# Editing a nanobody against a CR-type domain-containing protein

A proline on a strand of the target, surrounded by nanobody side chains, was the landmark of this site on a CR-type domain-containing protein from Oscillatoriales. All structures and binding effects described here were computed, and none was measured.

Target sequence: MTKQEPSTIGDTPTASLGERATPKTALTHVPCAYCRGTGKDRYQIMSPLSTCPVCHGRRSHELPSPVITCAYCRGTGASPIGARNPCLACGGKGVQGRSPESSPCKACGGTGRQGSTGFYCHPCHGSGRQS

Starting nanobody: QVQLVESGGGLVQPGGSLRLSCVDSRSTFNPIFMNWYRQAPGKERELVAALFNDGDTYYADSVKGRFTISRDNAKNTVYLQMRDLKPEDTAVYYCNLLYDRPDLGNPWGQGTQVTVSS

Modelled complex:
């Protein structure tokens, strides 16, 4: 089937065979937060040949919609506890594939952070949202 | 609760220019990711440009050097300045803003049509 997902044209209604309409056309491209879309490792400047450890030079990520800002790193893509490491909750993307309509995580209250330790909230994996 | 309105599209000749605008009616929140996407008929929606809250920018290779993303915080508006437009830039353009409040949602607007034809 080569008919791309055009805006819902009135095709022949009888032949909705077992073929699915493109099931995940709702992918979202987001710029890589860790490298700010440069594709380079912004924190290891000793080697200008180093590619971003998060996007591997691709400069962006493709994620299932919807996405939300990562609560743990606040969208920076960097670990909030003082390291120049990629955020452990979102992997450095700065966003997570979660519905904005989900409830705030009861354990952290939506912060995505484990109280006094500063590590990501384990029950929500740093998203700040209930699963 | 988020109301995004794209505008500034139209019909333009190759080599022409347009400036798209994206207005967030809520003025009380600053977005962290400010993105422009486009979707041509029969193609997937693609990321065209992005502006981070710290001023860093991203551009798709196909538009780099021709498109400029910017913002005006006083007007709560994000812009996409498009120059040297080509027929392959024809698409519906959408903005998408992400906030530091994950519970705010990030709905898509209706978009604005850009048509580049000789």
């Amino acid at each position: 089937m080569t008919k791309q997902e055009p805006s819902t044209i009135g095709d022949t209604p009888t032949a909705s065979l077992g073929e699915r309409a493109t099931p995940k056309t709702a992918l979202t491209h987001v710029p890589c937060a860790y490298c700010r879309g440069t594709g380079k490792d912004r924190y290891q400047i000793m080697s200008p040949l180093s590619t971003c450890p998060v996007c591997h030079g691709r400069r962006s990520h493709e994620l299932p919609s919807p996405v939300i800002t990562c609560a743990y790193c606040r969208g920076t893509g960097a670990s909030p506890i003082g390291a120049r490491n990629p955020c452990l909750a979102c992997g450095g993307k700065g966003v997570q594939g979660r519905s904005p309509e989900s409830s705030p995580c009861k354990a952290c209250g939506g912060t995505g952070r484990q109280g006094s330790t500063g590590f990501y909230c384990h029950p929500c994996h740093g998203s700040g949202r209930q699963s | 609760q988020v109301q995004l309105v794209e505008s500034g599209g139209g019909l333009v000749q190759p080599g022409g220019s347009l400036r798209l605008s994206c207005v967030d009616s809520r003025s009380t929140f600053n977005p962290i990711f400010m993105n422009w996407y486009r979707q041509a008929p029969g193609k997937e929606r693609e990321l065209v440009a992005a502006l981070f809250n710290d001023g860093d920018t991203y551009y798709a290779d196909s538009v780099k050097g021709r498109f400029t993303i910017s913002r005006d915080n006083a007007k709560n508006t994000v812009y996409l300045q498009m120059r040297d437009l080509k027929p392959e830039d024809t698409a519906v353009y959408y903005c998408n803003l992400l906030y530091d409040r994950p519970d705010l949602g990030n709905p898509w607007g209706q978009g604005t049509q850009v048509t580049v034809s000789s």

Numbering runs sequentially along each chain, not by an antibody scheme, and residues belong to the nanobody unless marked as the target's. At the start, that proline, target P31, lay against framework L47 and against A50, F52 and Y58 of CDR2, the second binding loop. CDR1 met the surface around target G75 and V95, while CDR3 followed the target strand from V67 to T69. Each variant was made from the best design so far, called the parent, and compared with it.

1. Y58Q in CDR2 ranked far lower than the parent. The tyrosine had rested against target P31, G37 and R59, and with glutamine no reliable binding arrangement emerged. A flexible amide probably could not replace the broad face of the ring.

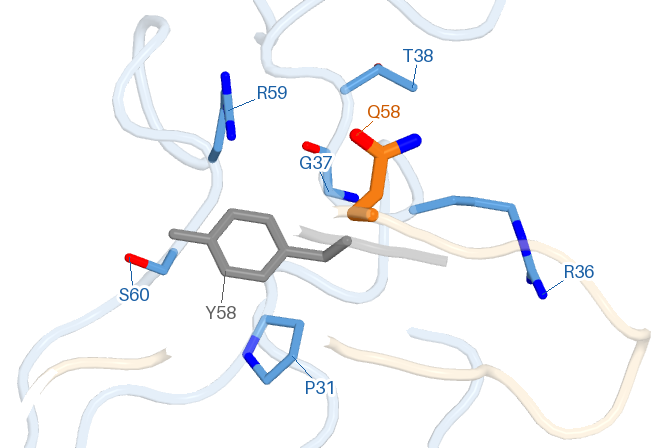
Y58Q is shown near target P31, G37 and R59, with the old side chain gray, the new one orange and target residues blue. The close-ups each come from a single predicted structure, whose polar contacts are dashed; the discussion ignores those that don't recur across predictions.

2. F52L, also in CDR2, was predicted to impair binding severely. Phenylalanine had covered target P31, A33 and R36, whereas the leucine variant could not be placed with confidence. Leucine is hydrophobic too, so the ring's size or flatness seemed to matter.

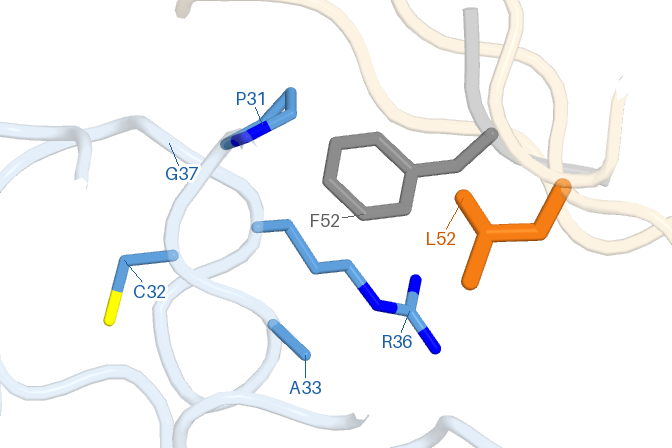
F52L is shown beside target P31, A33 and R36.

3. D100V in CDR3 increased predicted affinity and was carried forward. Aspartate had made no steady contact, while valine grazed target T69 and R74. Elsewhere, P102 gained contact with target R129, and D54 lost its packing against target R36 but kept the salt bridge. With so little direct contact, valine may have helped by changing how the loop sat.

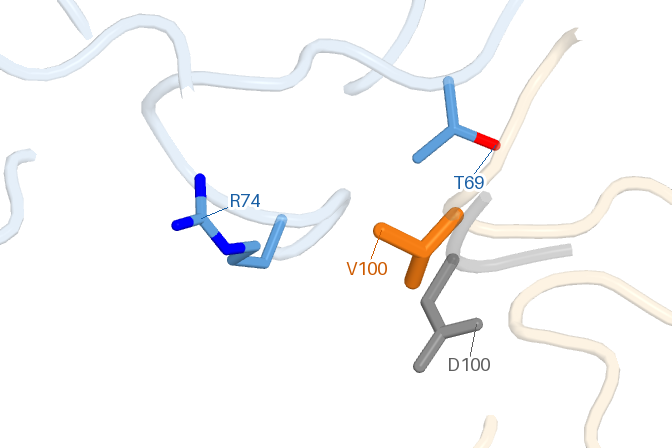
D100V is shown with target T69 and R74.

4. D54R in CDR2, together with L98Q and Y99F in CDR3, ranked much worse. In the parent, D54 paired with target R36, L98 lightly touched target V67, T69 and V95, and the Y99 backbone hydrogen-bonded to target T69. The variant had no dependable placement. Repulsion between arginines or a polar group at 98 could have contributed, but no single edit could be blamed.

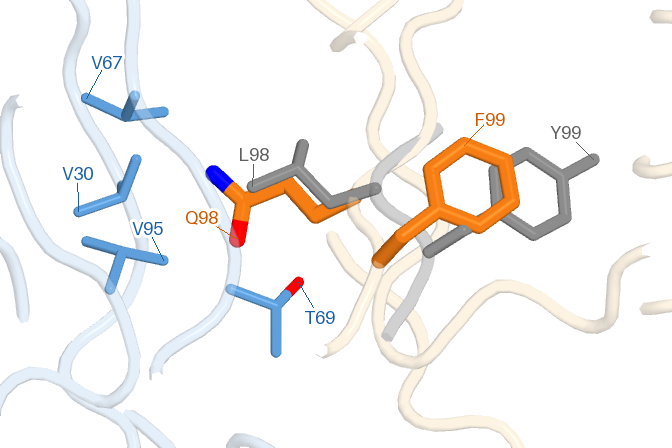
L98Q and Y99F are laid onto the parent's pose near target V67, T69 and V95.

5. With F52V, predicted affinity decreased sharply. The ring's contacts with target P31, A33 and R36 gave way to an uncertain complex. Valine, shorter still than leucine, presumably could not span this patch.

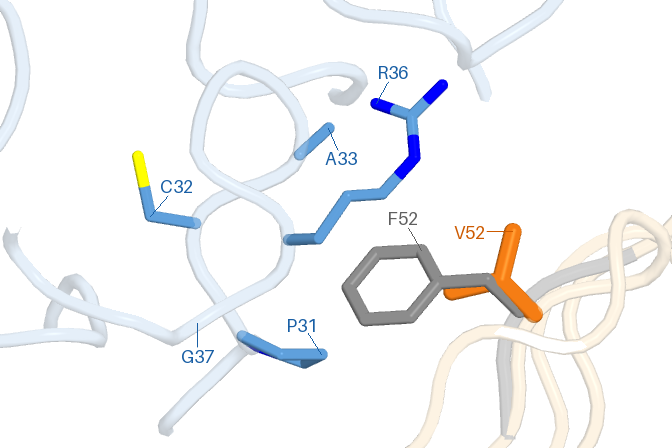
F52V is laid onto the parent's pose beside target P31, A33 and R36.

6. V100P ranked lower, so valine stayed. Its light contacts with target T69 and R74 disappeared, and proline made no lasting ones. Proline restricts the backbone and lacks an amide hydrogen, either of which may have suited this part of CDR3 poorly.

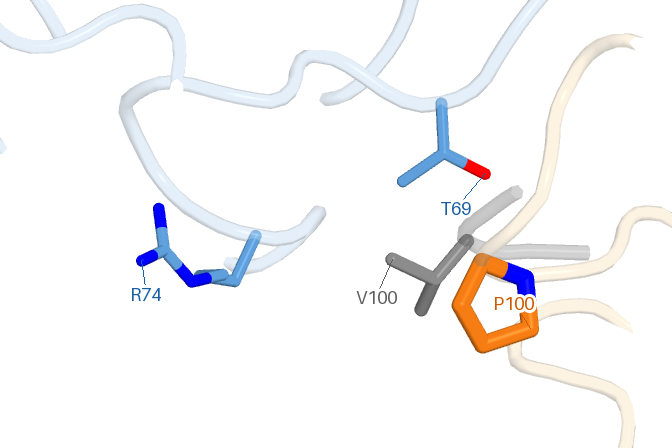
V100P is shown with target T69 and R74.

7. I32L in CDR1 ranked far worse. Isoleucine had only brushed target R74 and G75; leucine settled against that arginine, and the nanobody shifted on the target. Moving the side-chain branch may have gained a local contact at the expense of the overall fit.

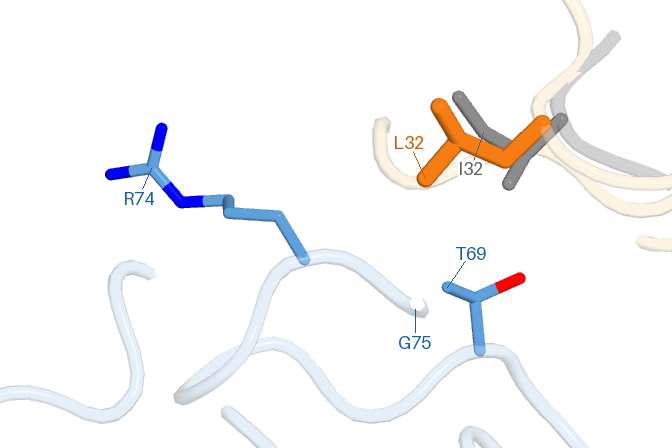
I32L is shown near target T69, R74 and G75.

8. F52I greatly decreased predicted affinity. Isoleucine still reached target P31 and R36 but lost target A33. The nanobody also moved, breaking the D54 salt bridge to target R36 and the Y58 contact with target G37. Taken with leucine and valine, this suggested that the aromatic ring helped position CDR2.

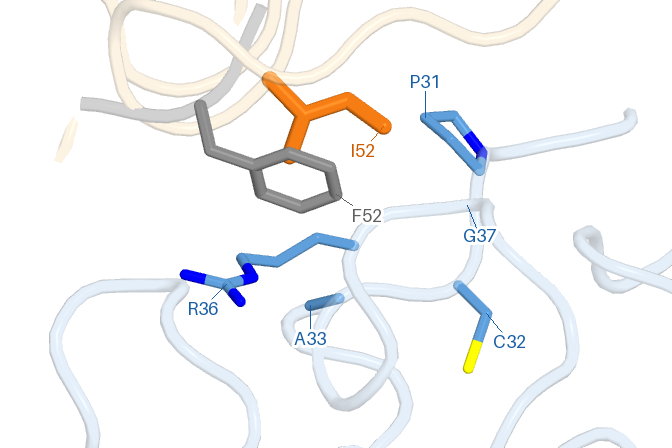
F52I is shown beside target P31, A33, R36 and G37.

9. Y58R was predicted to impair binding greatly. Tyrosine's contacts with target P31, G37 and R59 had no counterpart, because no convincing complex formed. A positive charge near target R59 may have hurt, although loss of the ring would explain the glutamine result as well.

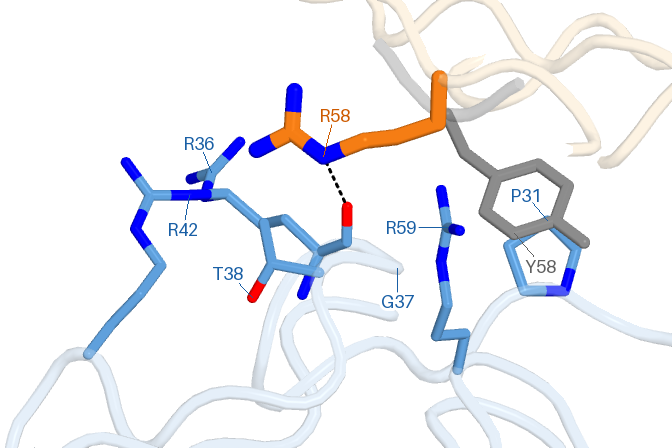
Y58R is shown among target P31, G37, R42 and R59.

10. D103E in CDR3 ranked higher and joined D100V in the parent. Aspartate had just reached target P100, and glutamate also skimmed target R129. The longer acid may have brought its charge closer to that arginine, though no salt bridge was seen.

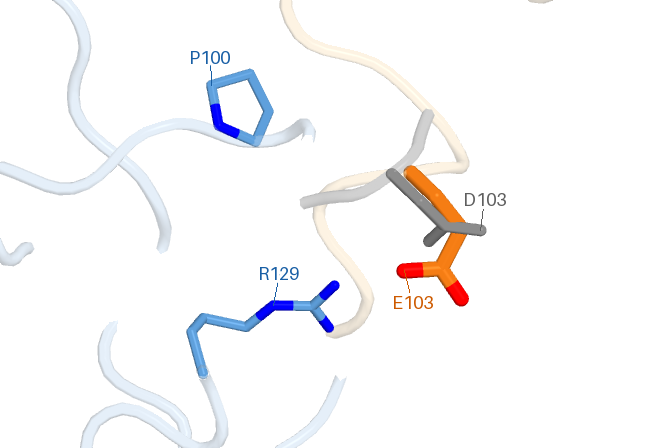
D103E is shown with target P100 and R129.

11. F33Y in CDR1 decreased predicted affinity. Phenylalanine had lain against target A33, T69, G75, G94 and V95. Tyrosine added hydrogen bonds to the backbone of target G75 and G94 but lost target A33 and T69. In this parent, the new bonds apparently did not repay the lost packing and the cost of taking a hydroxyl out of water.

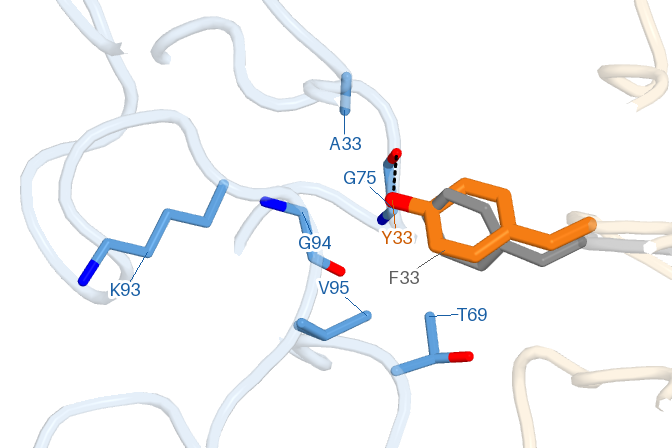
F33Y is shown among target A33, T69, G75, G94 and V95.

12. P31I, in the nanobody's CDR1, ranked much lower. This proline had no steady contact with the target, yet the variant could not be docked reliably. Contacts did not explain the result; an effect on loop shape, dependent on the neighbouring residues, was one possibility.

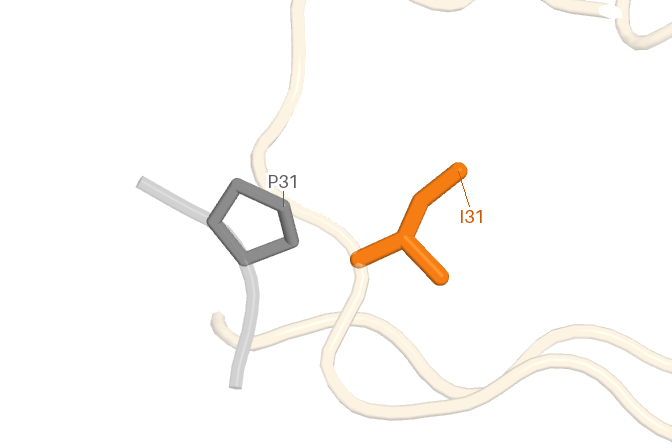
The nanobody's P31I is shown with no target residue close enough to draw.

13. E103W ranked worse. Where glutamate had lightly met target P100 and R129, tryptophan pressed against target P104 and R129, while P102 lost its contact with target P100. The bulky ring may have displaced its neighbour, and it also removed a negative charge near an arginine.

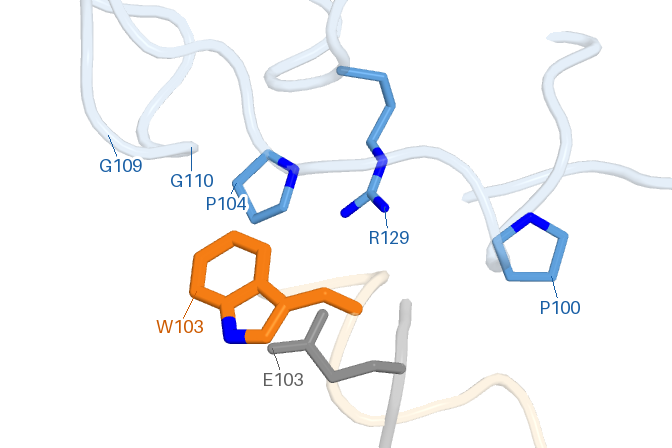
E103W is shown near target P100, P104 and R129.

14. Predicted affinity decreased steeply with P102E in CDR3. Proline had nestled against target I68, P100 and R129, but glutamate kept only a glancing contact with target I68. N106 also lost its hydrogen bond to the backbone of target V67. A compact, rigid, nonpolar residue seemed to fit here better than a flexible acid.

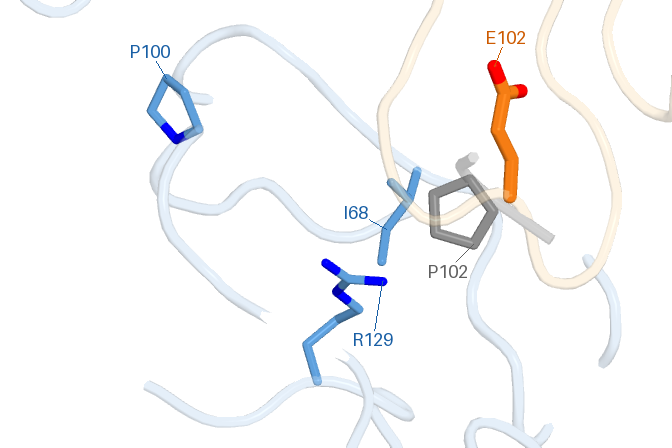
P102E is shown with target I68, P100 and R129.

15. P31I, I32V and F33Y together were predicted to improve binding, and all three CDR1 edits were carried forward. Position 31 still made no steady contact, while position 32 moved from target T69 to target G75. The ring at 33 left its patch around target G75 and V95 for target P31. L98 gained firmer contact with target T69 and V95, although Y58 lost target P31, P102 lost target P100, and N106 lost its bond to target V67. P31I and F33Y had each ranked lower alone in the same parent, so the edits probably worked by rearranging the loop jointly. I32V was never tried alone and could not be given the credit.

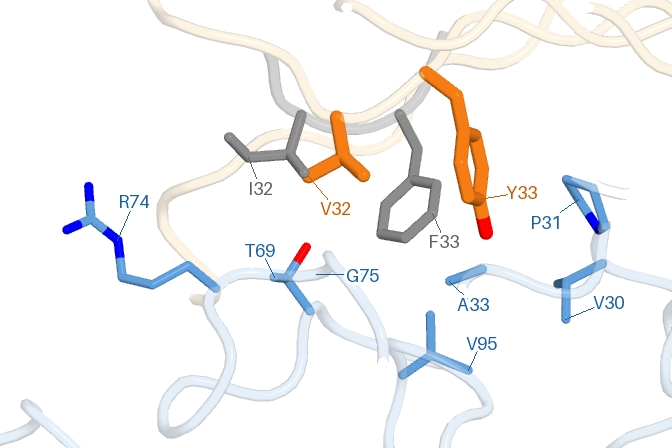
I32V and F33Y are shown near target P31, T69, G75 and V95.

16. E103D left the ranking essentially unchanged, and the parent kept glutamate. Both acids made faint contact with target P100 and R129. The earlier advantage of the longer side chain therefore seemed to depend on the rest of the design.

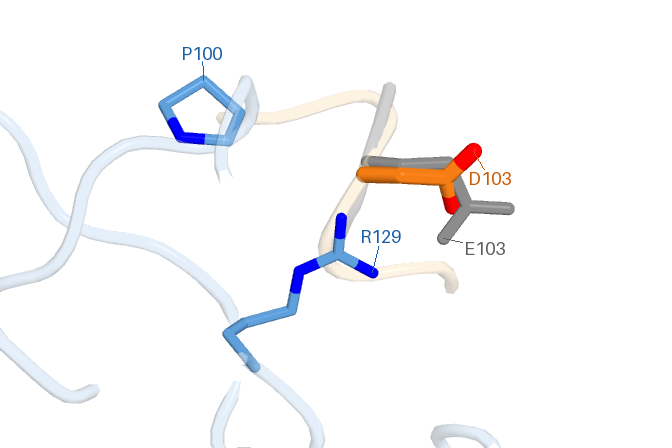
E103D is shown with target P100 and R129.

17. L98G in CDR3 ranked far lower. Leucine had leaned on target T69 and V95, and without its side chain the complex became uncertain. Glycine probably left a gap at the interface and may also have loosened the backbone.

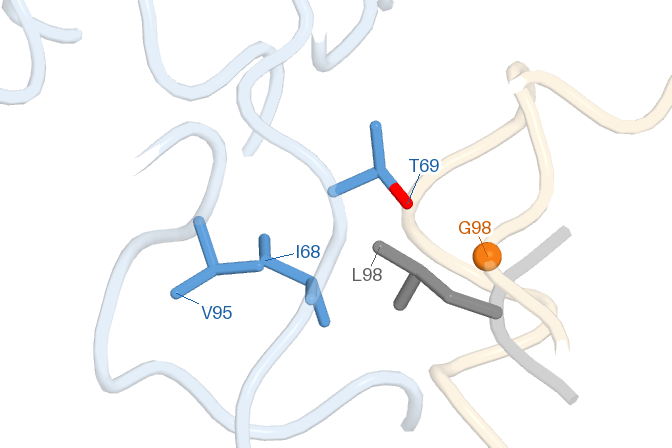
L98G is shown beside target I68, T69 and V95.

The best design overall was variant 15, which carried P31I, I32V, F33Y, D100V and D103E. It ranked far higher than the starting nanobody, and its interface was predicted with confidence.

Final nanobody: QVQLVESGGGLVQPGGSLRLSCVDSRSTFNIVYMNWYRQAPGKERELVAALFNDGDTYYADSVKGRFTISRDNAKNTVYLQMRDLKPEDTAVYYCNLLYVRPELGNPWGQGTQVTVSS

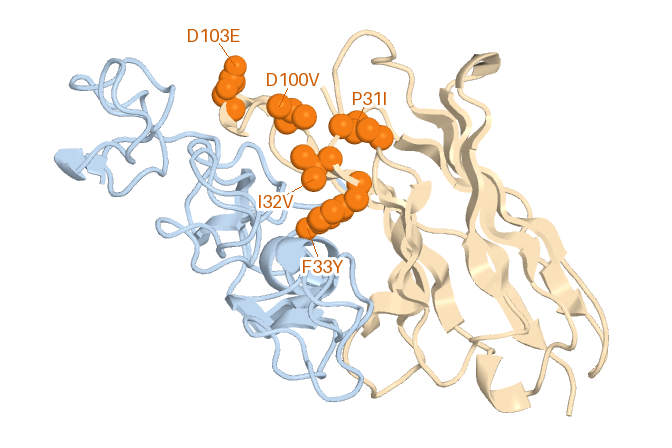
The final complex is shown with the target pale blue, the nanobody pale orange and the side chains that differ from the start as orange spheres.

Against this target, the predictions favored aromatic rings in CDR2: F52 across target P31, A33 and R36, and Y58 against target G37 and R59. Y33, L47 and A50 completed the cover over the target's proline. Acids met the nearby arginines, with D54 pairing with target R36, D56 with target R36 and R42, and D61 with target R59, although none was edited alone. Hydrogen bonds joined Y37 to the backbone of target H29, and the Y99 backbone to target T69.

In CDR3, the predictions favored a hydrophobic L98 against target T69 and V95, a compact P102 against target I68 and A71, valine at 100, and an acid of either length at 103 in the final setting. In CDR1, they favored I31, V32 and Y33 as a set. They weighed against aliphatic replacements at 52, glutamine or arginine at 58, leucine at 32, glycine at 98, proline at 100, glutamate at 102 and tryptophan at 103, and against making P31I or F33Y alone.